The target is a shikimate dehydrogenase substrate binding N-terminal domain-containing protein from Bacteria candidate phyla.

Target sequence, possibly a single domain of the protein: MTRSRSNPDKLLFGILGSVPEASDVLASWNAYFRTHSIDASIDRYPCTEATIPERLSEMFHFDRRGYIVGLPLQKAIIRYLDRLDSSATEEGSVDTVLNDHGCLLGYFCNAHAAARRRIWLNAD

Starting nanobody, numbered sequentially along the chain: QVQLQESGGGTVQPGGSLKLSCSAAPEIASKIEYMGWFRQAPGQEREFVAGILLESGSTYYADSVKGRFTISRDNAMNAVYLQMNSVKAEDTAVYYCAAQRVSVPKTGPSFYAYWGQGTQVTVSS

The two are predicted to dock like this:
Amino acid sequence: MTRSRSNPDKLLFGILGSVPEASDVLASWNAYFRTHSIDASIDRYPCTEATIPERLSEMFHFDRRGYIVGLPLQKAIIRYLDRLDSSATEEGSVDTVLNDHGCLLGYFCNAHAAARRRIWLNAD
Amino acid sequence: QVQLQESGGGTVQPGGSLKLSCSAAPEIASKIEYMGWFRQAPGQEREFVAGILLESGSTYYADSVKGRFTISRDNAMNAVYLQMNSVKAEDTAVYYCAAQRVSVPKTGPSFYAYWGQGTQVTVSS
Repeated sequence: MTRSRSNPDKLLFGILGSVPEASDVLASWNAYFRTHSIDASIDRYPCTEATIPERLSEMFHFDRRGYIVGLPLQKAIIRYLDRLDSSATEEGSVDTVLNDHGCLLGYFCNAHAAARRRIWLNAD
Repeated sequence: QVQLQESGGGTVQPGGSLKLSCSAAPEIASKIEYMGWFRQAPGQEREFVAGILLESGSTYYADSVKGRFTISRDNAMNAVYLQMNSVKAEDTAVYYCAAQRVSVPKTGPSFYAYWGQGTQVTVSS
């Protein structure tokens, strides 16, 4: 897998499980990275509730910055997170994870890419 | 107006007992899956005390209160209770009822969507 052999400063993101139009989501994010000269990539990672711990272990091992969380996993993942943003607390669901230097933060962005850009990249 | 309401606070002697109650307003009762108690002494952050999964009745306790405090529920009344036995001076705090919208027993305050106003417990030496 090329991500484990990538430049350690490269930002890595993932989609856990199934999301609507996943190929378009991937393409849109990777085009955004290229257009803005951000050394980053996003990929799909198969995931079930039972394999969330493995995906989080990989997140720490490969220093992945963030995940988009597929709908069936959005409640189940909460037990593994360190903190929730008020958006996720109020929704009772997490569709976005930030790995902030080993601290896992949960958000509910309602699939809005602009919200995820702010969270992951500090982009307006 | 008030989504979670605590009662039962007061002054108790060391080694004594006290029972706290918390009721959830009807408008949130169907939205919550886990209720618990936090406490906050002056100058300190809120700390988790005890929690209970409303559907299963499974209970969770901070190490500092295990064996002394018991949490229980009455789902018909949308209520939880904290029985405090063998109380110590360090139990003096404002006790807050809190609730999560998820059925995961997390102890961090950020996981709790609803909070009561707090009730004072004072253990007088």

Every structure described here is a computer model, and every gain, loss or tie in binding is calculated rather than measured.

The first mutant is Ser110→Gly, in the nanobody's CDR3 loop. Ser110 rests against the target's Leu84 and hydrogen-bonds to that residue's backbone, while its own backbone bonds to the target's Thr89. For this variant, the interface is predicted to bind much worse. The model finds no reliable placement for the nanobody. Glycine has no hydroxyl and makes a loop more flexible, so the replacement probably both removes an anchor and loosens CDR3.

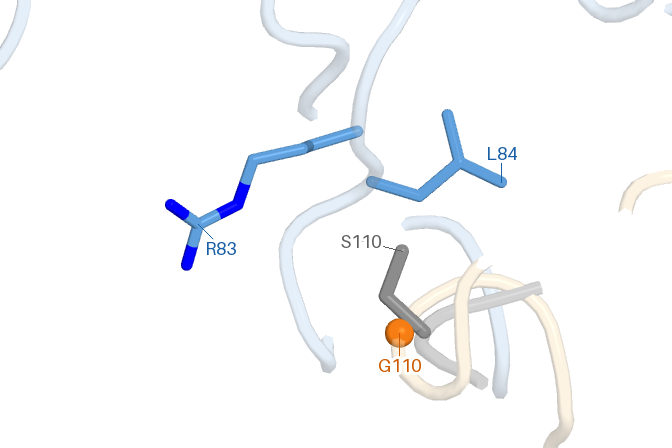
Ser110→Gly near the target's Arg83 and Leu84, with the old side chain in gray, the new one in orange and target residues in blue. In every panel, a dashed line is a polar contact in that particular model; a bond that most other predictions lack is treated as absent in the text.

Next is Phe111→Lys, also in CDR3. The phenyl ring lies against four target residues: Ile78 on a helix, and Asp82, Arg83 and Leu84 in the adjoining loop. Predicted binding under this replacement is severely impaired, and no dependable complex emerges. A flexible, charged lysine is likely a poor substitute for a flat, nonpolar ring between Ile78 and Leu84, even with the acidic Asp82 nearby.

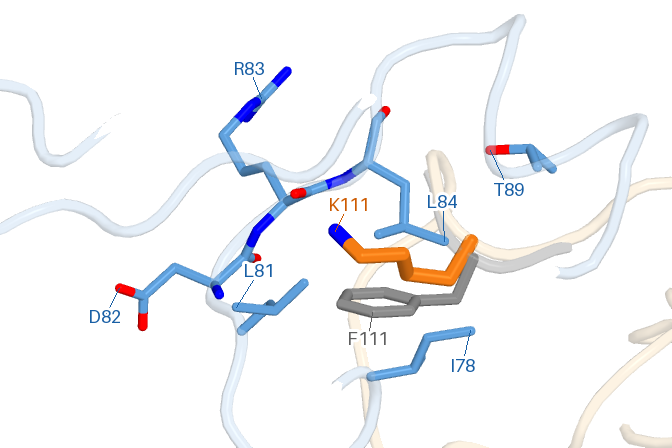
Phe111→Lys laid onto the parent's pose, with the target's Ile78, Leu81, Asp82, Arg83, Leu84 and Thr89.

Arg101→Asn + Val104→Glu changes two CDR3 positions. Arg101 hydrogen-bonds to the backbone of the target's Glu90, and Val104 leans on the target's Arg79. Computed affinity after the pair is reduced. Yet Asn101 bonds to the backbones of both Thr89 and Glu90, and Glu104 stays against Arg79 and adds a salt bridge to it. Extra polar contacts need not repay the cost of shedding water, and the nanobody has also become more negative near an acidic stretch of the target. Either replacement could be responsible.

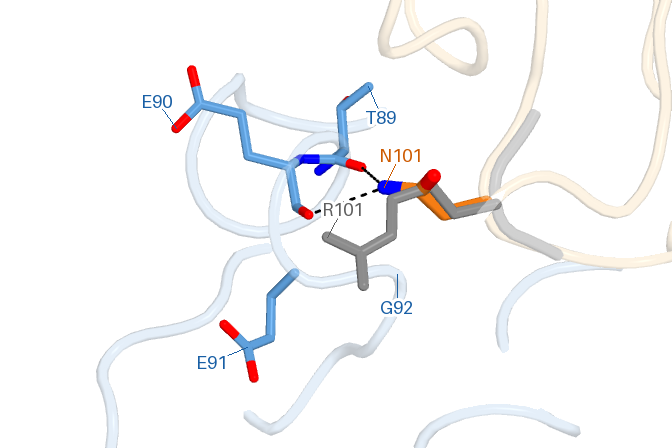
Arg101→Asn beside the target's Thr89, Glu90, Glu91 and Gly92.

Gln100→Met alters a CDR3 residue that makes no lasting contact with the target. With this variant, the modelled interface binds better. Met100 makes no lasting contact either, so the contacts do not explain the gain, although a less polar side chain might help support the loop. Met100 joins the parent sequence, the best design so far, on which each new mutant is built and against which it is judged.

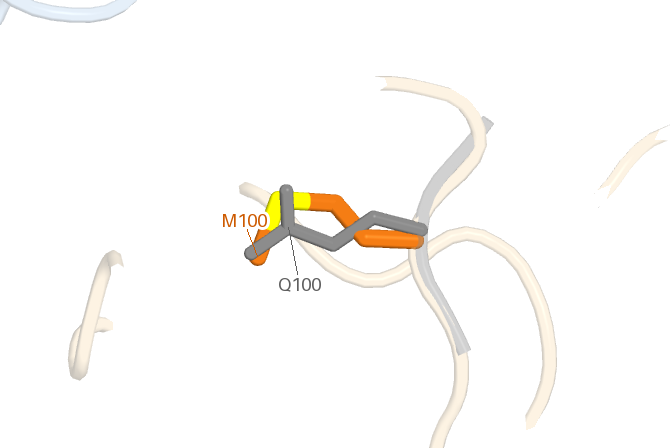
Gln100→Met, with no target residue close enough to be drawn.

Lys31→Arg + Ser103→Pro combines a CDR1 position that does not engage the target with a CDR3 serine that only grazes the target's Arg79. Binding under these replacements is predicted to be roughly preserved. Neither new residue holds a contact with the target, which suggests that the light touch on Arg79 matters little and that the loop can accommodate proline here. The parent sequence stays as it is.

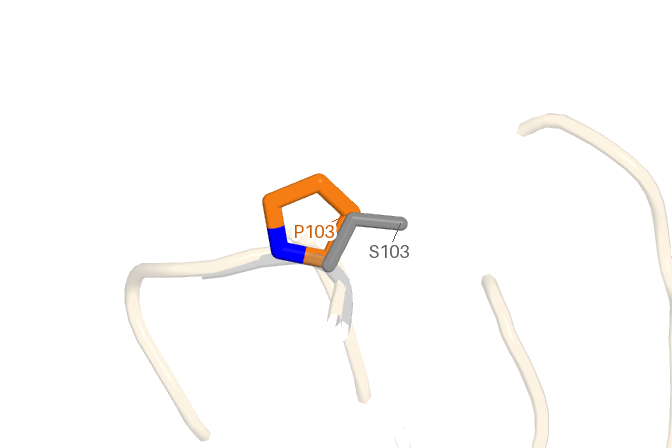
Ser103→Pro, with no target residue within drawing range.

Phe111→Thr replaces the ring that sits against the target's Ile78, Asp82, Arg83 and Leu84. Expected affinity drops sharply, and the nanobody has no trustworthy docked position. Threonine is short and partly polar, and presumably cannot span the gap between helix and loop. Since it is uncharged, lysine's charge is unlikely to be the whole explanation for the earlier loss at this position.

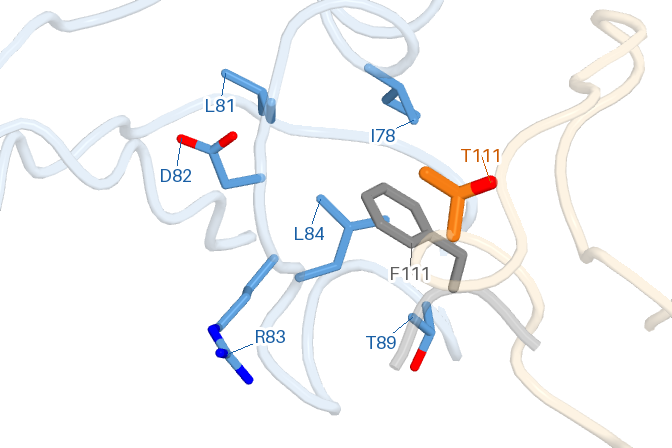
Phe111→Thr among the target's Ile78, Leu81, Asp82, Arg83, Leu84 and Thr89.

In Arg101→His + Val102→Ala, the outgoing arginine bonds to the backbone of the target's Glu90, and the neighboring CDR3 valine nestles against the target's Ile78 and Gly92. This variant is predicted to bind worse. His101 keeps the hydrogen bond and adds contact with Gly92, whereas Ala102 only just reaches Ile78. Lost nonpolar contact is one plausible cause and the loss of arginine's positive charge is another, but this mutant cannot separate them.

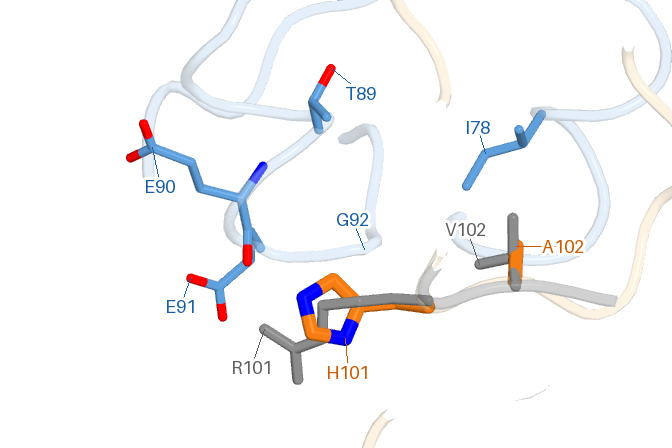
Arg101→His + Val102→Ala, with the target's Ile78, Thr89, Glu90, Glu91 and Gly92.

Lys106→Trp + Phe111→Asn again involves two CDR3 residues. Lys106 lies along the target's Arg79 and hydrogen-bonds to the backbones of Arg79 and Leu81, while Phe111 covers the patch formed by Ile78 and Asp82 to Leu84. Modelled binding is heavily impaired, with no credible arrangement of the two proteins. Tryptophan lacks the amino group that suits backbone carbonyls at the end of a helix, and asparagine lacks a ring. Other replacements of Phe111 are this damaging alone, so the result says little about Lys106 itself.

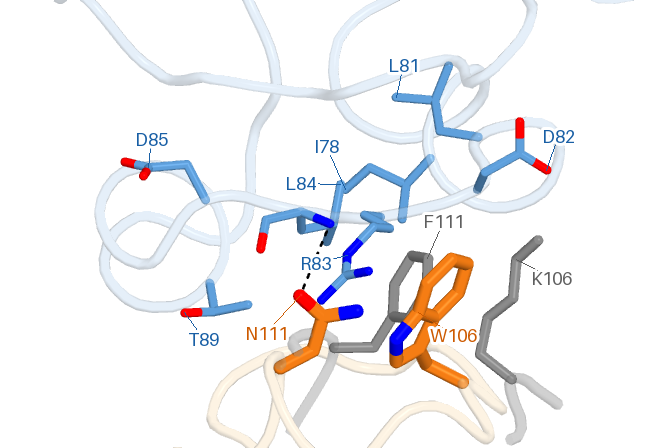
Lys106→Trp + Phe111→Asn, with the target's Ile78, Leu81, Asp82, Arg83, Leu84, Asp85 and Thr89.

Ala113→His changes a CDR3 residue whose methyl group meets the target's Thr89. Predicted affinity after this replacement is greatly reduced. His113 touches both Thr89 and Glu90, so the loss comes despite a wider reach. The contacts offer no direct explanation, but a larger, more polar side chain may sit badly where a methyl group fits closely.

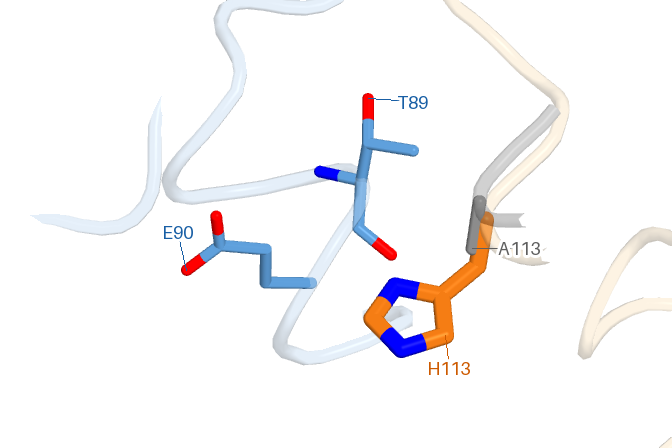
Ala113→His next to the target's Thr89 and Glu90.

Arg101→Tyr changes, on its own, the residue that hydrogen-bonds to the backbone of the target's Glu90. For this variant, the computed interface binds worse. The tyrosine settles against Glu90 and Gly92, but the hydrogen bond is gone. Asparagine and histidine kept that bond in double mutants that also lost ground. All three lack arginine's length and dependable positive charge, which may suit the neighborhood of the target's Glu90 and Glu91.

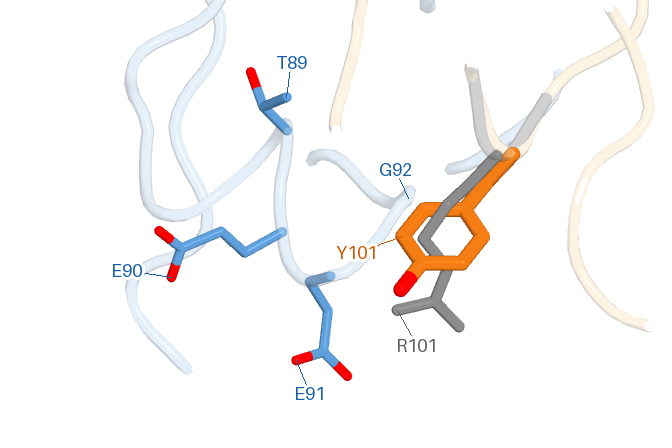
Arg101→Tyr with the target's Thr89, Glu90, Glu91 and Gly92.

Ser103→Leu + Ala113→Ser replaces the serine that brushes the target's Arg79 and the alanine that rests on its Thr89. Binding is predicted to be strongly impaired, and the model cannot place the nanobody with confidence. The earlier results with Pro103 and His113 make position 113 a reasonable suspect, as even a small polar group might be unwelcome there. A bulky leucine could also disturb the loop, however, and neither replacement is tested alone.

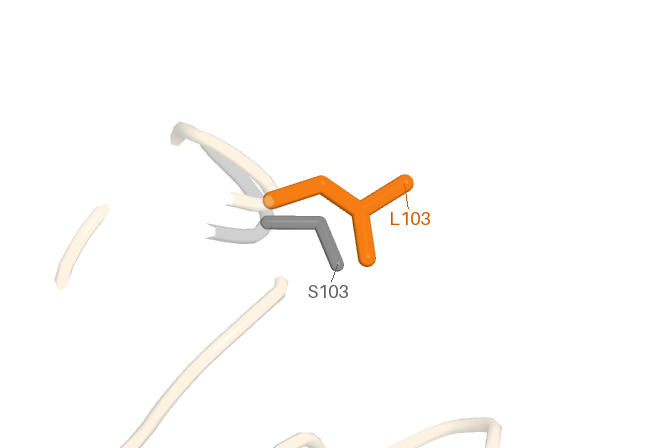
Ser103→Leu laid onto the parent's pose, with no target residue near enough to show.

Leu53→Ile + Pro109→Ile pairs a CDR2 position with one in CDR3, neither of which is in sustained contact with the target. Computed affinity after the pair is improved. Neither isoleucine engages the target, so any effect is presumably indirect. Position 109 directly precedes Ser110 and Phe111, and removing proline's constraint might help them settle, but the gain cannot be assigned to either replacement. Both enter the parent sequence alongside Met100.

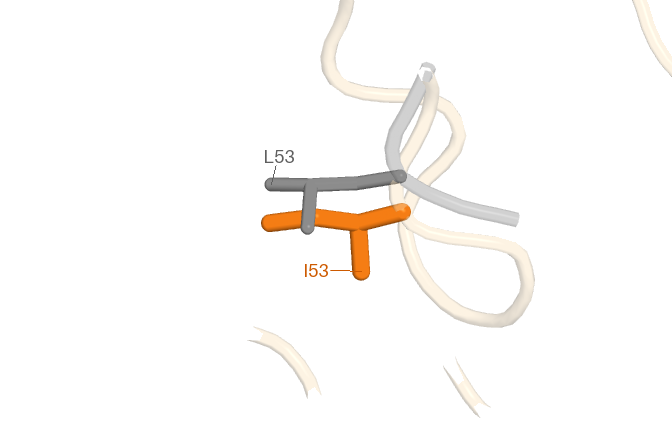
Leu53→Ile, with no target residue close enough to appear.

Ile109→Ala + Ser110→Gly shortens two adjacent side chains. Ile109 has no persistent target contact, while Ser110 in this parent hydrogen-bonds to the backbone of the target's Leu84 and, through its own backbone, to Thr89. The modelled interface of this variant binds far worse. Ala109 remains out of contact, and Gly110 retains the Thr89 bond but loses the one to Leu84. Together with the first mutant, this points to the serine hydroxyl as an important anchor, though Ala109 may contribute to the loss.

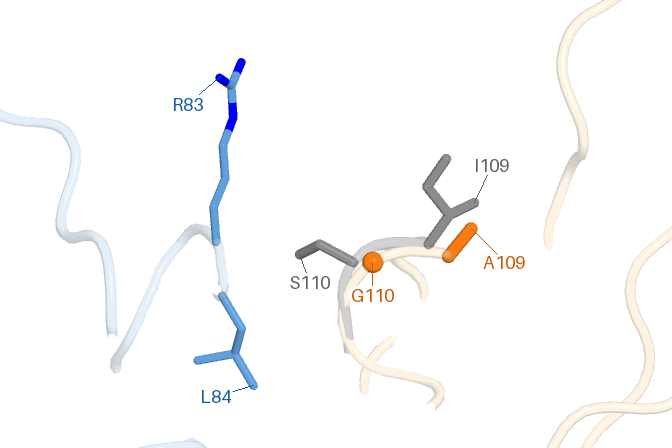
Ile109→Ala + Ser110→Gly near the target's Arg83 and Leu84.

Arg101→Tyr now appears in the updated parent sequence, where the arginine contacts the target's Glu91 as well as bonding to the backbone of Glu90. Predicted binding is impaired. Tyr101 again lies against Glu90 and Gly92 without the hydrogen bond. Elsewhere, the nanobody's Glu33 gains a salt bridge with the target's Lys75, which apparently does not make up the difference. The same result in two backgrounds strengthens the case for arginine.

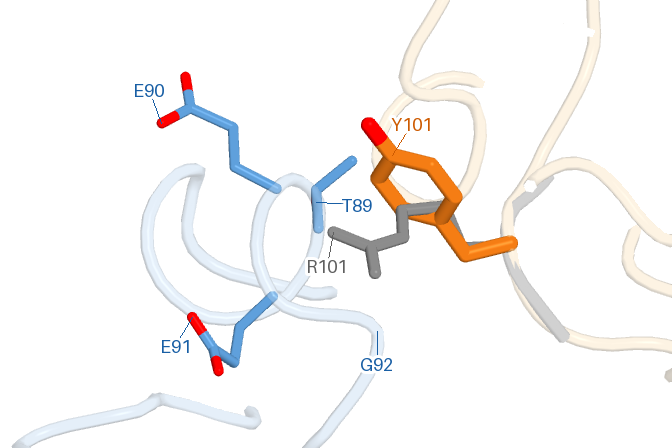
Arg101→Tyr in the updated parent, beside the target's Thr89, Glu90, Glu91 and Gly92.

Val102→Lys replaces a side chain that, in this parent, fits against the target's Lys75, Ile78 and Gly92. Expected affinity is much reduced, and no convincing bound structure is found. Lysine would bring a long, positive side chain into a snug site beside the target's own Lys75. Taken with the alanine in the earlier double mutant, this suggests that the site prefers a nonpolar group of about valine's size.

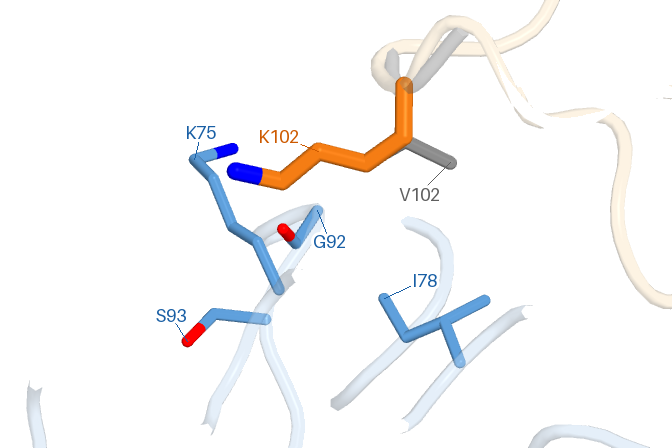
Val102→Lys laid onto the parent's pose, with the target's Lys75, Ile78, Gly92 and Ser93.

Phe111→Val puts an aliphatic side chain in place of the ring contacting the target's Ile78, Asp82, Arg83 and Leu84. The variant is predicted to bind much worse, and its position on the target is uncertain. Valine is fully nonpolar, so hydrophobicity alone seems insufficient. The site probably needs the size and flat shape of the ring too.

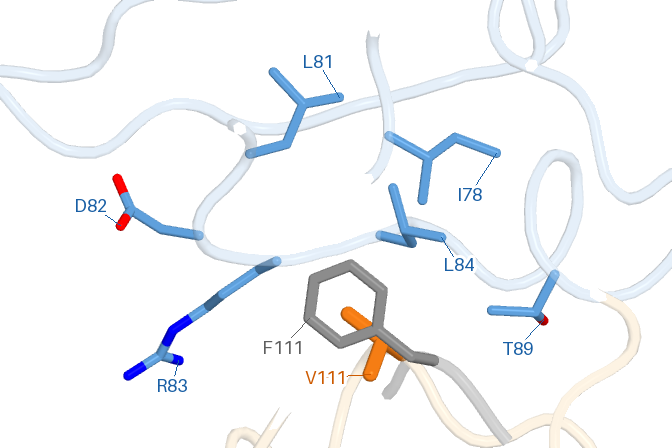
Phe111→Val among the target's Ile78, Leu81, Asp82, Arg83, Leu84 and Thr89.

Val104→Asp + Phe111→Tyr changes the valine resting on the target's Arg79 and the phenylalanine lying against Ile78 and Asp82 to Leu84. Computed binding under the pair is severely impaired, with no reliable complex to inspect. Tyrosine keeps the ring but adds a hydroxyl that may not fit, and aspartate swaps a nonpolar contact for a charge. Either could account for the loss.

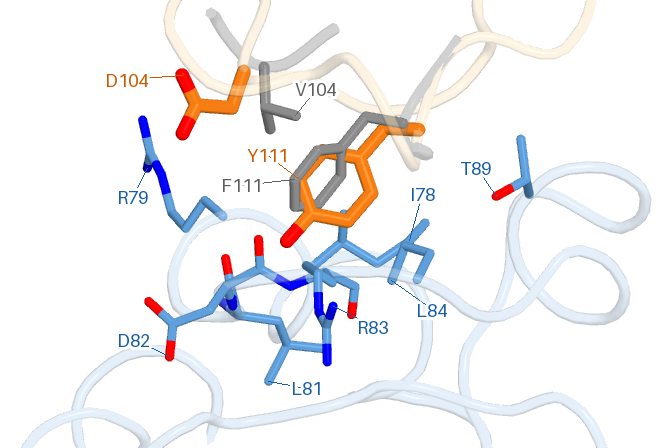
Val104→Asp + Phe111→Tyr laid onto the parent's pose, with the target's Ile78, Arg79, Leu81, Asp82, Arg83, Leu84 and Thr89.

Val104→Asp alone changes just the residue leaning on the target's Arg79. Predicted affinity falls steeply, and the nanobody again lacks a well-defined placement. Aspartate is therefore enough for a large loss, which leaves the effect of Tyr111 unknown. An acid seems a natural partner for arginine, but Glu104 also belonged to a poorer mutant despite its salt bridge. Valine probably benefits from the nonpolar stem of Arg79, and an acid may also be repelled by the target's nearby Glu91.

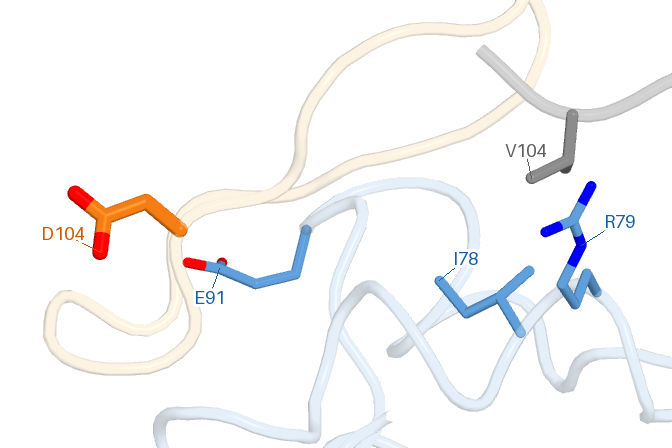
Val104→Asp laid onto the parent's pose, with the target's Ile78, Arg79 and Glu91.

The best design overall carries Leu53→Ile + Gln100→Met + Pro109→Ile. It is predicted to bind far better than the starting nanobody, although confidence in its modelled interface is only moderate.

Final sequence: QVQLQESGGGTVQPGGSLKLSCSAAPEIASKIEYMGWFRQAPGQEREFVAGIILESGSTYYADSVKGRFTISRDNAMNAVYLQMNSVKAEDTAVYYCAAMRVSVPKTGISFYAYWGQGTQVTVSS

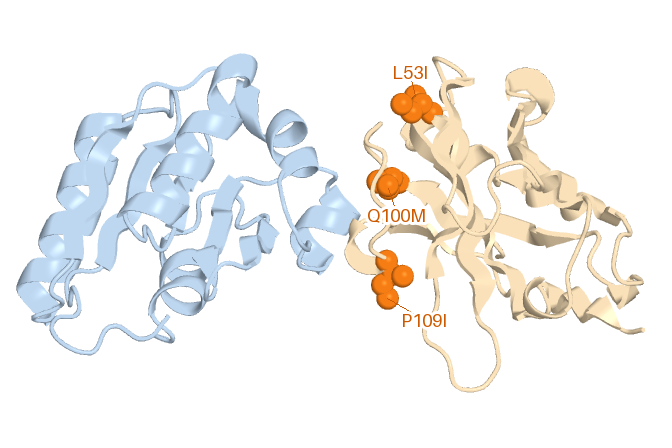
The whole final complex, with the target in pale blue, the nanobody in pale orange and the side chains that differ from the start as orange spheres.

The predictions favor a binder whose CDR3 covers the target's surface from Lys75 to Gly92, combining close nonpolar contacts with hydrogen bonds to the target's backbone. They most clearly favor phenylalanine at binder position 111, against Ile78 and the Asp82 to Leu84 loop, and serine at 110, bonding to Leu84 and Thr89. They also favor compact nonpolar side chains: Val102 against Lys75, Ile78 and Gly92, Val104 against Arg79, and Ala113 against Thr89. Arg101 is the preferred partner for Glu90 and Glu91. Lys106, which bonds to the backbones of Arg79 and Leu81, is sensible to keep, though it is never changed alone.

The same predictions argue against a nonaromatic residue at 111, glycine at 110, lysine at 102, an acid at 104, and histidine or perhaps any polar group at 113. An added salt bridge or wider contact is no guarantee of better predicted binding. The computed gains come from Met100 and the Ile53 and Ile109 pair, none of which holds a contact with the target, so the favored approach is to preserve the contacting side chains and refine the residues around them.